Student: The target is a D-isomer specific 2-hydroxyacid dehydrogenase catalytic domain-containing protein.

Target sequence: MPATRVVCLSRVWAAELDALQDMLPSDVRYSAVDMDDAARRDDAIASADVLITSVFTREMAERCRNLALLLCPAAGTEYIDRTALPPHVRFEKTGWVTRSRSPST

Starting minibinder: MDEILERVAEIFRELLERASPEYRGALIALYLIFFALYFLRKAAGDDEKAGEAFREFVSSLKRFLEEHESDAEKYDDFYDRMRRLV

In silico complex, binder last:
């Protein structure tokens, strides 16, 4: 069965992958890729089923071949070009980031 | 469903505040991966497998903390609270 490929392009949330991969279901492959390494970034984007990123451009959208879900972990989405998202791709942002900015009021 | 996600996120945020700072990045990544799995399985129409993503998250979270913190029992209440939401 083909693995579900989850690619993270954000260094803030990228963790040491060796320790995390053992914690995931066997049909999930997680990788963190440096946004500034264009060749590795573009290869990872092309194969990703899930892209965890705070930046998404039209160029990145042109590289997608399998993408089903774009997940933005940041509070703001100003660097996500919503007009570039293919219509079949689901977009989600985490509510926990938004709520953590207003925890007491 | 949206309420369950919000409640799990609130409990996880409380756990993160008590976790050692050096593990917070890994814990956040773990959460985001299972959060993504939930939505993929929901989109495929498999509500039972989508619910399993959160149970798998709690199990993986517990295992990670037990392997990296010497007093992991202090997190048991968080696991119980998250599991009741399924």
């Amino acid at each position: 069965m083909p693995a579900t490929r989850v690619v993270c392009l954000s260094r803030v949330w990228a963790a040491e992958l060796d320790a995390l991969q053992d914690m995931l279901p066997s049909d999930v492959r997680y990788s963190a890729v440096d946004m500034d390494d264009a060749a590795r970034r573009d290869d990872a984007i092309a194969s990703a089923d899930v892209l965890i990123t705070s930046v998404f451009t039209r160029e990145m959208a042109e590289r997608c071949r399998n993408l089903a879900l774009l997940l933005c972990p940041a509070a703001g989405t100003e660097y996500i070009d919503r007009t570039a998202l293919p219509p079949h791709v689901r977009f989600e942002k985490t509510g926990w980031v938004t709520r953590s900015r207003s925890p007491s009021t | 469903m949206d309420e369950i996600l919000e409640r799990v996120a609130e409990i996880f945020r409380e756990l993160l505040e008590r976790a050692s700072p050096e593990y917070r990045g890994a814990l956040i990544a773990l959460y985001l991966i299972f959060f993504a799995l939930y939505f993929l399985r929901k989109a495929a129409g498999d509500d039972e497998k989508a619910g399993e993503a959160f149970r798998e998250f709690v199990s993986s979270l517990k295992r990670f903390l037990e392997e990296h913190e010497s007093d992991a029992e202090k997190y048991d209440d968080f696991y119980d609270r998250m599991r009741r939401l399924v």

All structures and binding outcomes here are predictions, with no measurements behind them.

How do the binder mutations alanine 9 to glutamate, glycine 25 to proline, phenylalanine 39 to isoleucine and arginine 63 to lysine affect recognition of the target?

Tutor: Predicted recognition improves, making this candidate the incumbent, the design to build on. In binder helix 2, Pro25 rests against target Trp13, which glycine only grazes, and Ile39 trades target Arg90 for the nonpolar Leu69 while keeping Glu92. Glu9 and Lys63 preserve their predecessors' contacts. Better hydrophobic packing may explain the gain, though no mutation is isolated.

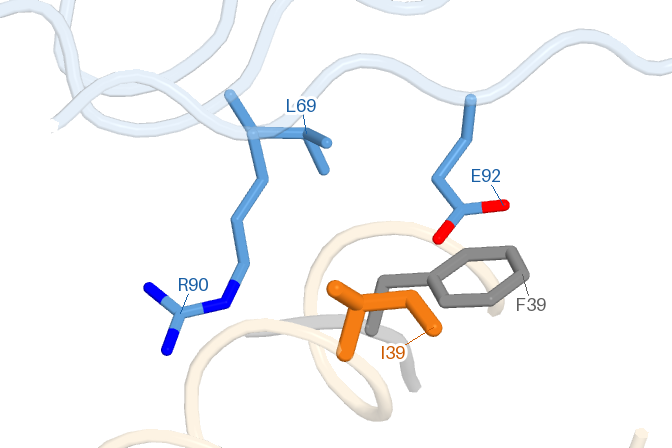
Phenylalanine 39 (gray) to isoleucine (orange), with target Leu69, Arg90 and Glu92 in blue. In every panel, a dashed line is a polar contact in that particular model; the text counts only contacts that most of the models share.

Student: Does the incumbent lose or gain affinity with glutamate 9 to methionine, alanine 26 to serine, phenylalanine 34 to glutamine and glutamate 67 to alanine?

Tutor: It loses a great deal of predicted affinity. The candidate cannot be placed reliably, so its contacts are unknown. The incumbent's Phe34 covers target Leu24 and Pro25, a greasy patch that glutamine may suit poorly.

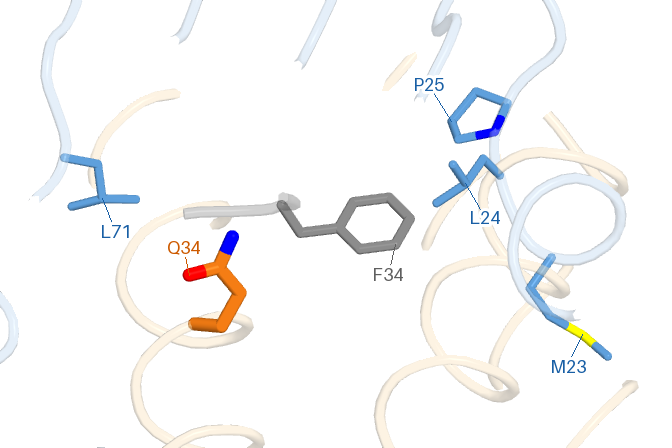
Phenylalanine 34 to glutamine, overlaid on the incumbent's pose, near target Met23, Leu24 and Pro25.

Student: Evaluate glutamate 22 to lysine, leucine 37 to phenylalanine and glutamate 56 to asparagine.

Tutor: Computed affinity decreases. Phe37 keeps leucine's contacts with target Thr4 and Val28 and adds Val6, but binder Leu40 loses target Val50, so the ring may disturb neighbouring packing. Lys22, in a loop, gives up a faint contact with target Glu16, while Asn56 settles against target Pro25.

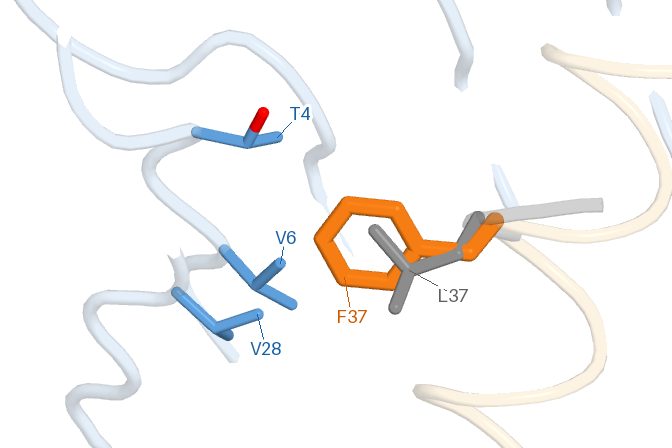
Leucine 37 to phenylalanine, with target Thr4, Val6 and Val28.

Student: What happens to recognition with alanine 26 to serine, alanine 43 to isoleucine and glutamate 67 to glutamine?

Tutor: It looks essentially the same in the predictions, so the incumbent stays. Binder positions 26 and 67 still only skim the target, and Ile43 meets target Arg90 as alanine does.

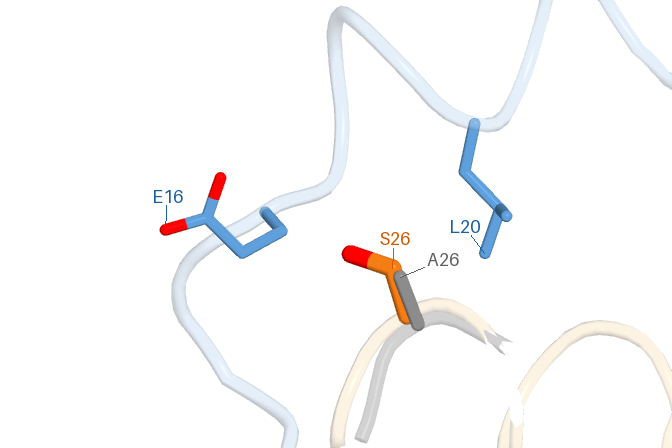
Alanine 26 to serine, beside target Glu16 and Leu20.

Student: Is affinity lost or gained with proline 25 to glycine, arginine 41 to lysine and lysine 63 to arginine?

Tutor: Neither is predicted, and the incumbent stands. Gly25 lets go of target Trp13, Lys41 lacks arginine's salt bridge to target Asp27, and Arg63 keeps the hydrogen bond to the backbone of target Asp22. Undoing two earlier mutations without evident cost suggests that the first gain owes more to Glu9 or Ile39.

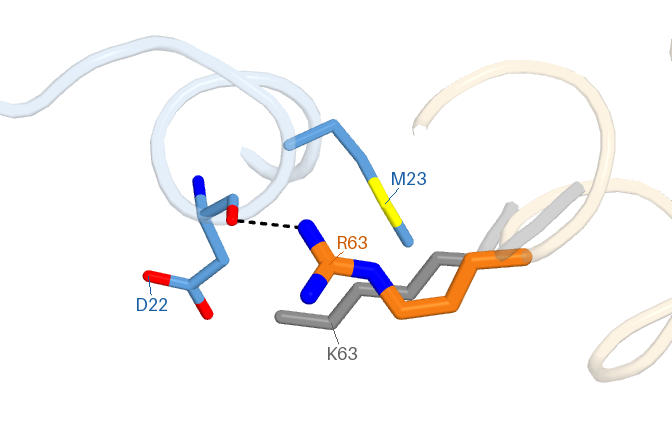
Lysine 63 to arginine, with target Asp22 and Met23.

Student: Assess phenylalanine 35 to isoleucine, alanine 36 to serine and lysine 49 to glutamine.

Tutor: There is no discernible effect on modelled affinity, so none is kept. Ile35 retains target Leu71 but loses Thr94. Serine, nearly as small as alanine, still fits against target Val50, and neither residue at binder position 49 makes a lasting contact.

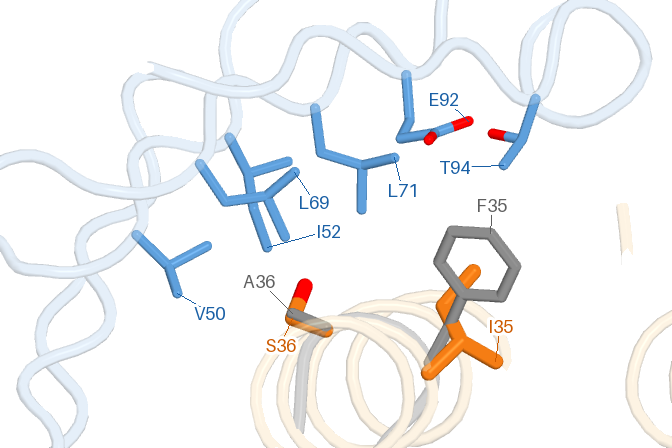
Alanine 36 to serine and phenylalanine 35 to isoleucine, near target Val50, Leu71 and Thr94.

Student: How does recognition respond to arginine 13 to methionine, alanine 26 to valine, phenylalanine 35 to proline and alanine 36 to phenylalanine?

Tutor: It is predicted to suffer badly. Met13 keeps target Trp96 and Val26 stays peripheral, but Pro35 loses target Leu71 and Thr94. Phe36 spreads beyond target Val50 to Thr4, Ala68 and Leu69, and the binder shifts. The ring may overfill alanine's space, while proline, lacking a backbone amide hydrogen, may disrupt helix 2.

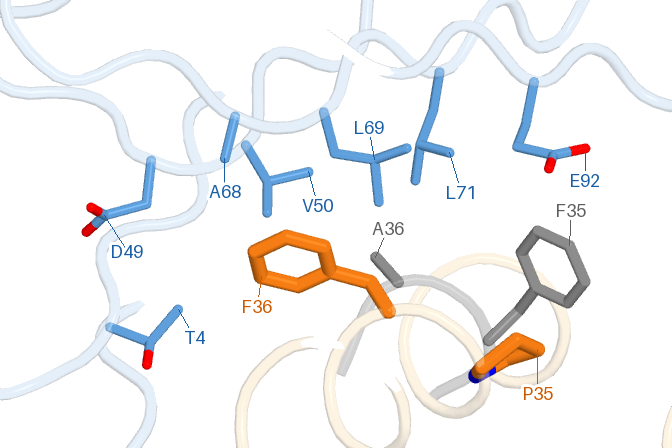
Alanine 36 to phenylalanine and phenylalanine 35 to proline, near target Val50, Leu69 and Leu71.

Student: Does affinity rise or fall with glutamate 9 to methionine, arginine 13 to lysine, phenylalanine 34 to histidine and leucine 37 to phenylalanine?

Tutor: Predicted affinity falls steeply, with no trustworthy bound arrangement to explain it. In the incumbent, Glu9 and Arg13 lie against target Trp96, and Phe34 and Leu37 meet target Leu24, Pro25 and Val28. Both unplaceable candidates so far combine Met9 with a more polar residue 34, so either could be responsible.

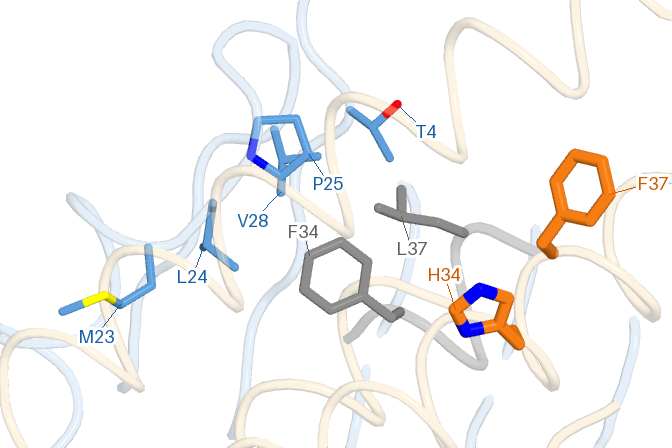
Phenylalanine 34 to histidine and leucine 37 to phenylalanine, overlaid on the incumbent's pose, near target Leu24, Pro25 and Val28.

Student: Evaluate isoleucine 28 to proline, phenylalanine 35 to glutamate and leucine 40 to arginine.

Tutor: Computed affinity decreases sharply. Glu35 and Arg40 form salt bridges with target Arg90 and Asp49 respectively, but abandon packing that includes target Leu71, Val50 and Leu69. Charge pairs apparently cannot make up for that nonpolar cover. Pro28 also trades target Trp13 and Val97 for Trp96 and may strain its helix.

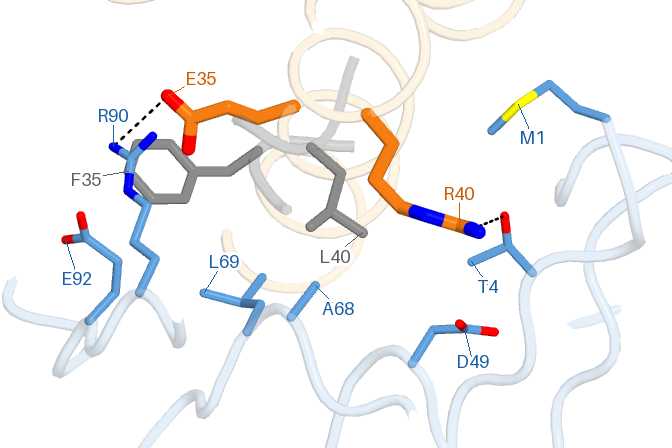
Leucine 40 to arginine and phenylalanine 35 to glutamate, with target Asp49, Leu69 and Arg90.

Student: What do isoleucine 28 to alanine, leucine 32 to proline, glutamate 56 to lysine and lysine 63 to leucine do to recognition?

Tutor: Modelled recognition suffers greatly. Leu32 nestles among target Trp13, Ile52, Leu71 and Thr94, whereas proline hardly reaches the surface and probably distorts helix 2. Ala28 also loosens its hold, and Leu63 loses target Asp22 and Met23, although Lys56 gains target Pro25.

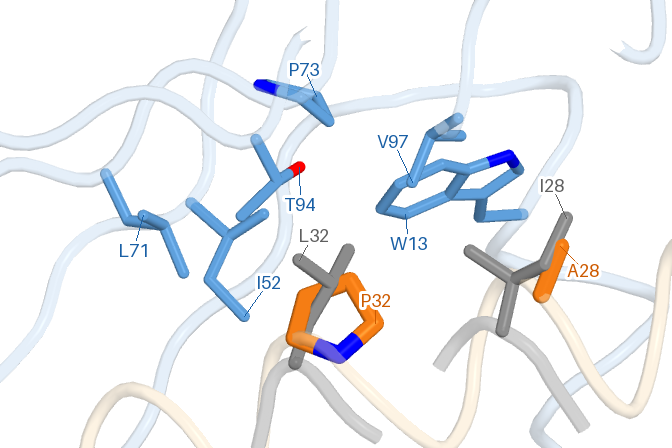
Leucine 32 to proline and isoleucine 28 to alanine, near target Trp13, Ile52 and Leu71.

Student: Does the binder lose or gain affinity with alanine 26 to lysine, leucine 32 to histidine and phenylalanine 35 to leucine?

Tutor: It gains predicted affinity, and this candidate becomes the incumbent. His32 gives up target Trp13 and Ile52, keeps Leu71, adds Pro73 and Trp96, and hydrogen-bonds to Thr94. A polar ring plausibly suits this partly polar site. Lys26 lies against target Glu16, which alanine scarcely reaches, while Leu35 draws back from target Leu71 and Thr94. The credit belongs to the combination.

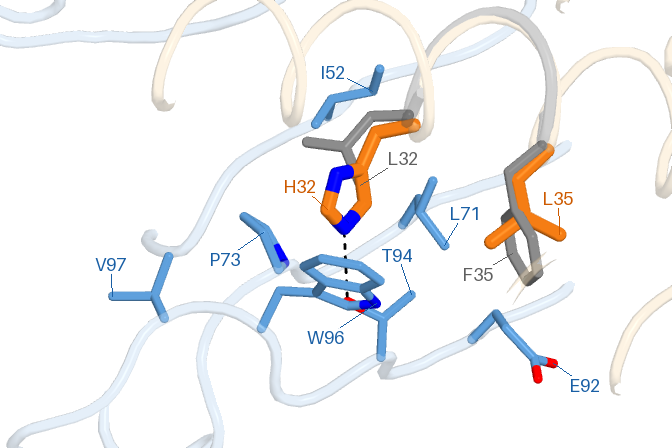
Leucine 32 to histidine and phenylalanine 35 to leucine, with target Leu71, Pro73, Thr94 and Trp96.

Student: Assess leucine 35 to serine, alanine 36 to phenylalanine, leucine 40 to alanine and aspartate 46 to phenylalanine.

Tutor: Expected affinity decreases greatly. Phe36 again spreads past target Val50 and the binder again shifts, suggesting crowding, and His32 loses its hydrogen bond. Ala40 leaves target Val50, Ala68 and Leu69, while Ser35 and the loop residue Phe46 offer little or no contact.

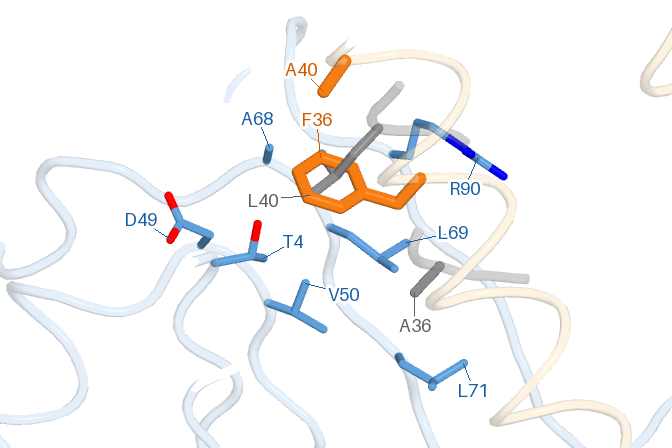
Alanine 36 to phenylalanine and leucine 40 to alanine, near target Val50, Ala68 and Leu69.

Student: How is recognition affected by lysine 26 to alanine, alanine 43 to methionine and tyrosine 79 to phenylalanine?

Tutor: It suffers in the predictions. Ala26 loses target Glu16, and binder His32 slips off target Leu71 and Pro73. Position 43 still meets target Arg90 and position 79 stays off the interface, which suggests, without proving, that Lys26 is useful.

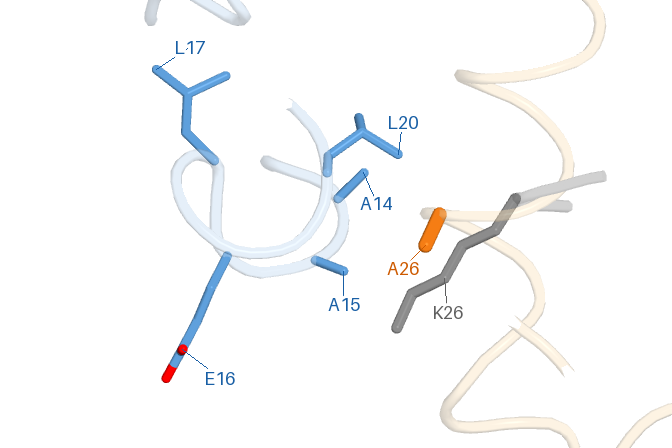
Lysine 26 to alanine, beside target Glu16, Leu17 and Leu20.

Student: Is affinity gained or lost with phenylalanine 34 to glutamine, leucine 35 to isoleucine and leucine 40 to valine?

Tutor: A large loss is predicted. Gln34 merely brushes target Leu24 and Pro25, and the shorter Val40 keeps only target Leu69. Ile35 picks up target Leu71, but binder Lys63 loses target Asp22 and Met23. Thinner hydrophobic packing at 34 and 40 is a likely cause.

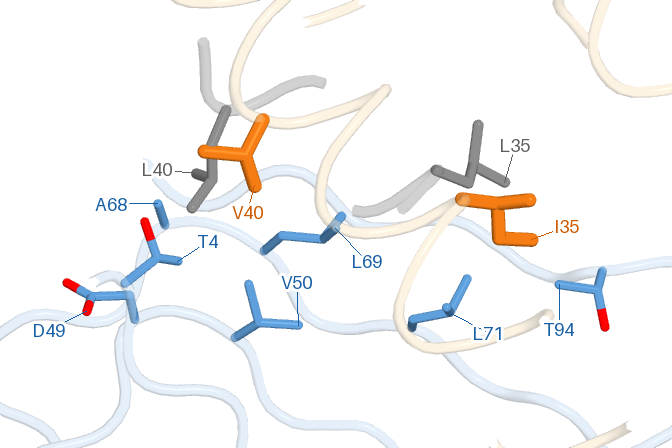
Leucine 40 to valine and leucine 35 to isoleucine, near target Val50, Leu69 and Leu71.

Student: Evaluate arginine 13 to glutamine, leucine 30 to glutamate, isoleucine 33 to leucine and leucine 40 to phenylalanine.

Tutor: Computed affinity decreases steeply. Gln13 and Leu33 keep the old contacts, but Glu30 puts a charge against target Leu20, which is probably costly. Phe40 trades target Leu69 for Thr4 and Asp49, and binder Phe34, Ala36 and Leu37 all lose packing, perhaps because the ring is too bulky.

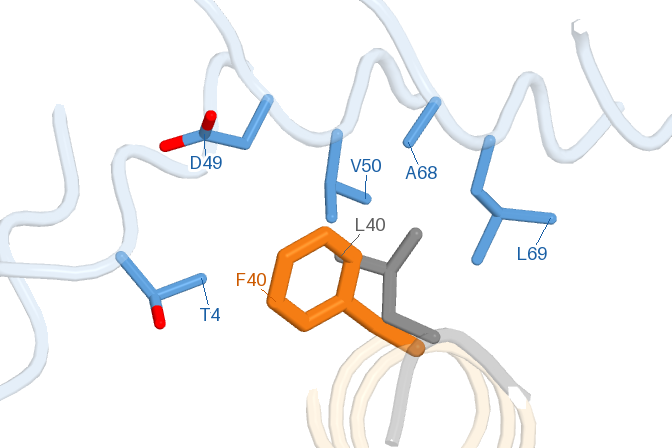
Leucine 40 to phenylalanine, with target Thr4, Asp49, Val50 and Leu69.

Student: How does recognition change with leucine 30 to histidine, isoleucine 33 to alanine, alanine 43 to valine and glutamate 56 to histidine?

Tutor: Predicted recognition suffers. Ala33 lacks isoleucine's packing against target Leu24 and Tyr30, and binder His32 loses its hydrogen bond. His30 keeps target Leu20, Val43 keeps target Arg90, and His56 removes a negative charge near target Asp27, apparently without offsetting those losses.

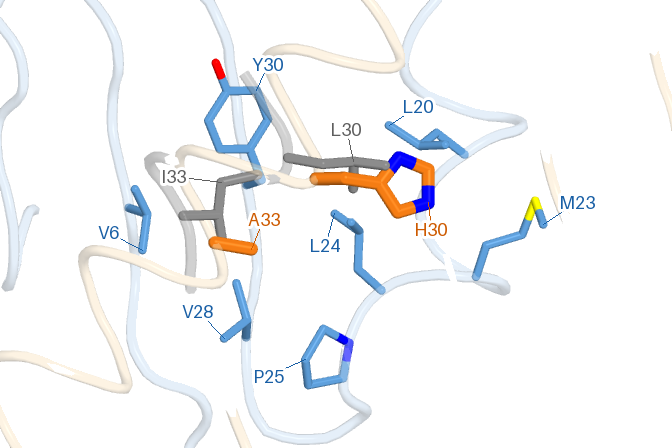
Isoleucine 33 to alanine and leucine 30 to histidine, near target Leu20, Leu24 and Tyr30.

Student: Does affinity rise or fall with phenylalanine 12 to tyrosine, lysine 26 to phenylalanine, leucine 30 to isoleucine and leucine 37 to histidine?

Tutor: Modelled affinity falls. Tyr12, Phe26 and Ile30 keep or extend the old contacts. His37 leaves target Thr4, hydrogen-bonds to Asp27 and meets Pro25, while binder Phe34 loses target Leu24 and Pro25. That lost packing may outweigh the new bond.

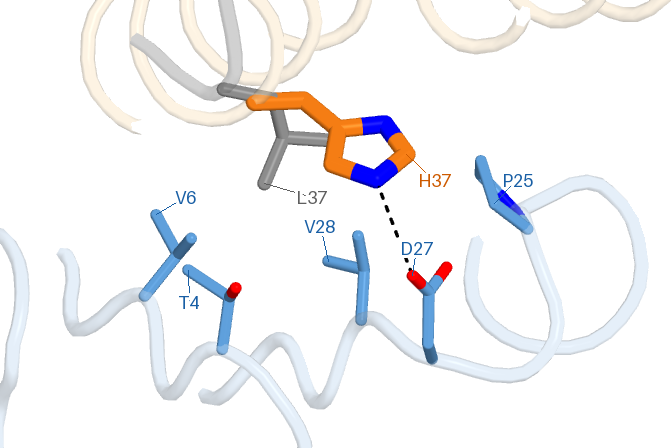
Leucine 37 to histidine, with target Thr4, Pro25, Asp27 and Val28.

Student: Which design is best overall?

Tutor: The incumbent, which is predicted to bind far better than the start. It carries Glu9, Pro25, Ile39 and Lys63 from the first candidate, plus Lys26, His32 and Leu35.

Final sequence: MDEILERVEEIFRELLERASPEYRPKLIALYHIFLALYILRKAAGDDEKAGEAFREFVSSLKKFLEEHESDAEKYDDFYDRMRRLV

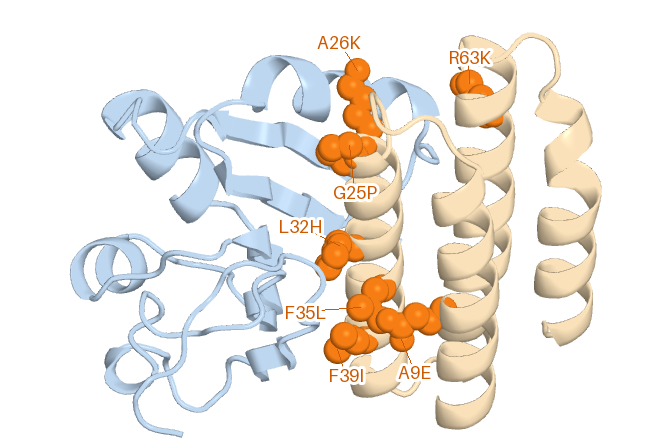
The final complex, with the target pale blue, the binder pale orange and side chains that differ from the start as orange spheres.

Student: What does this target want from a binder?

Tutor: The predictions favor an unbroken helix 2 with a well-fitted hydrophobic face: Leu30 on target Leu20, Ile33 and Phe34 around target Leu24, Leu37 on target Val28, and Ile39 and Leu40 at target Leu69. They favor a small residue at 36, facing target Val50. His32, bonding to target Thr94, and Lys26, beside target Glu16, do well together with Leu35, a position that need not be aromatic. On the flanks, helix 1 covers target Trp96, and lysine or arginine at 63 bonds to the backbone of target Asp22.

Because the mutations come in groups, the warnings are inferences. The predictions disfavor proline in the body of helix 2, bulk at 36, polar residues at 34, charge at 30, a shortened residue 33 and replacement of Leu37 or Leu40, even when the exchange brings a new salt bridge or hydrogen bond.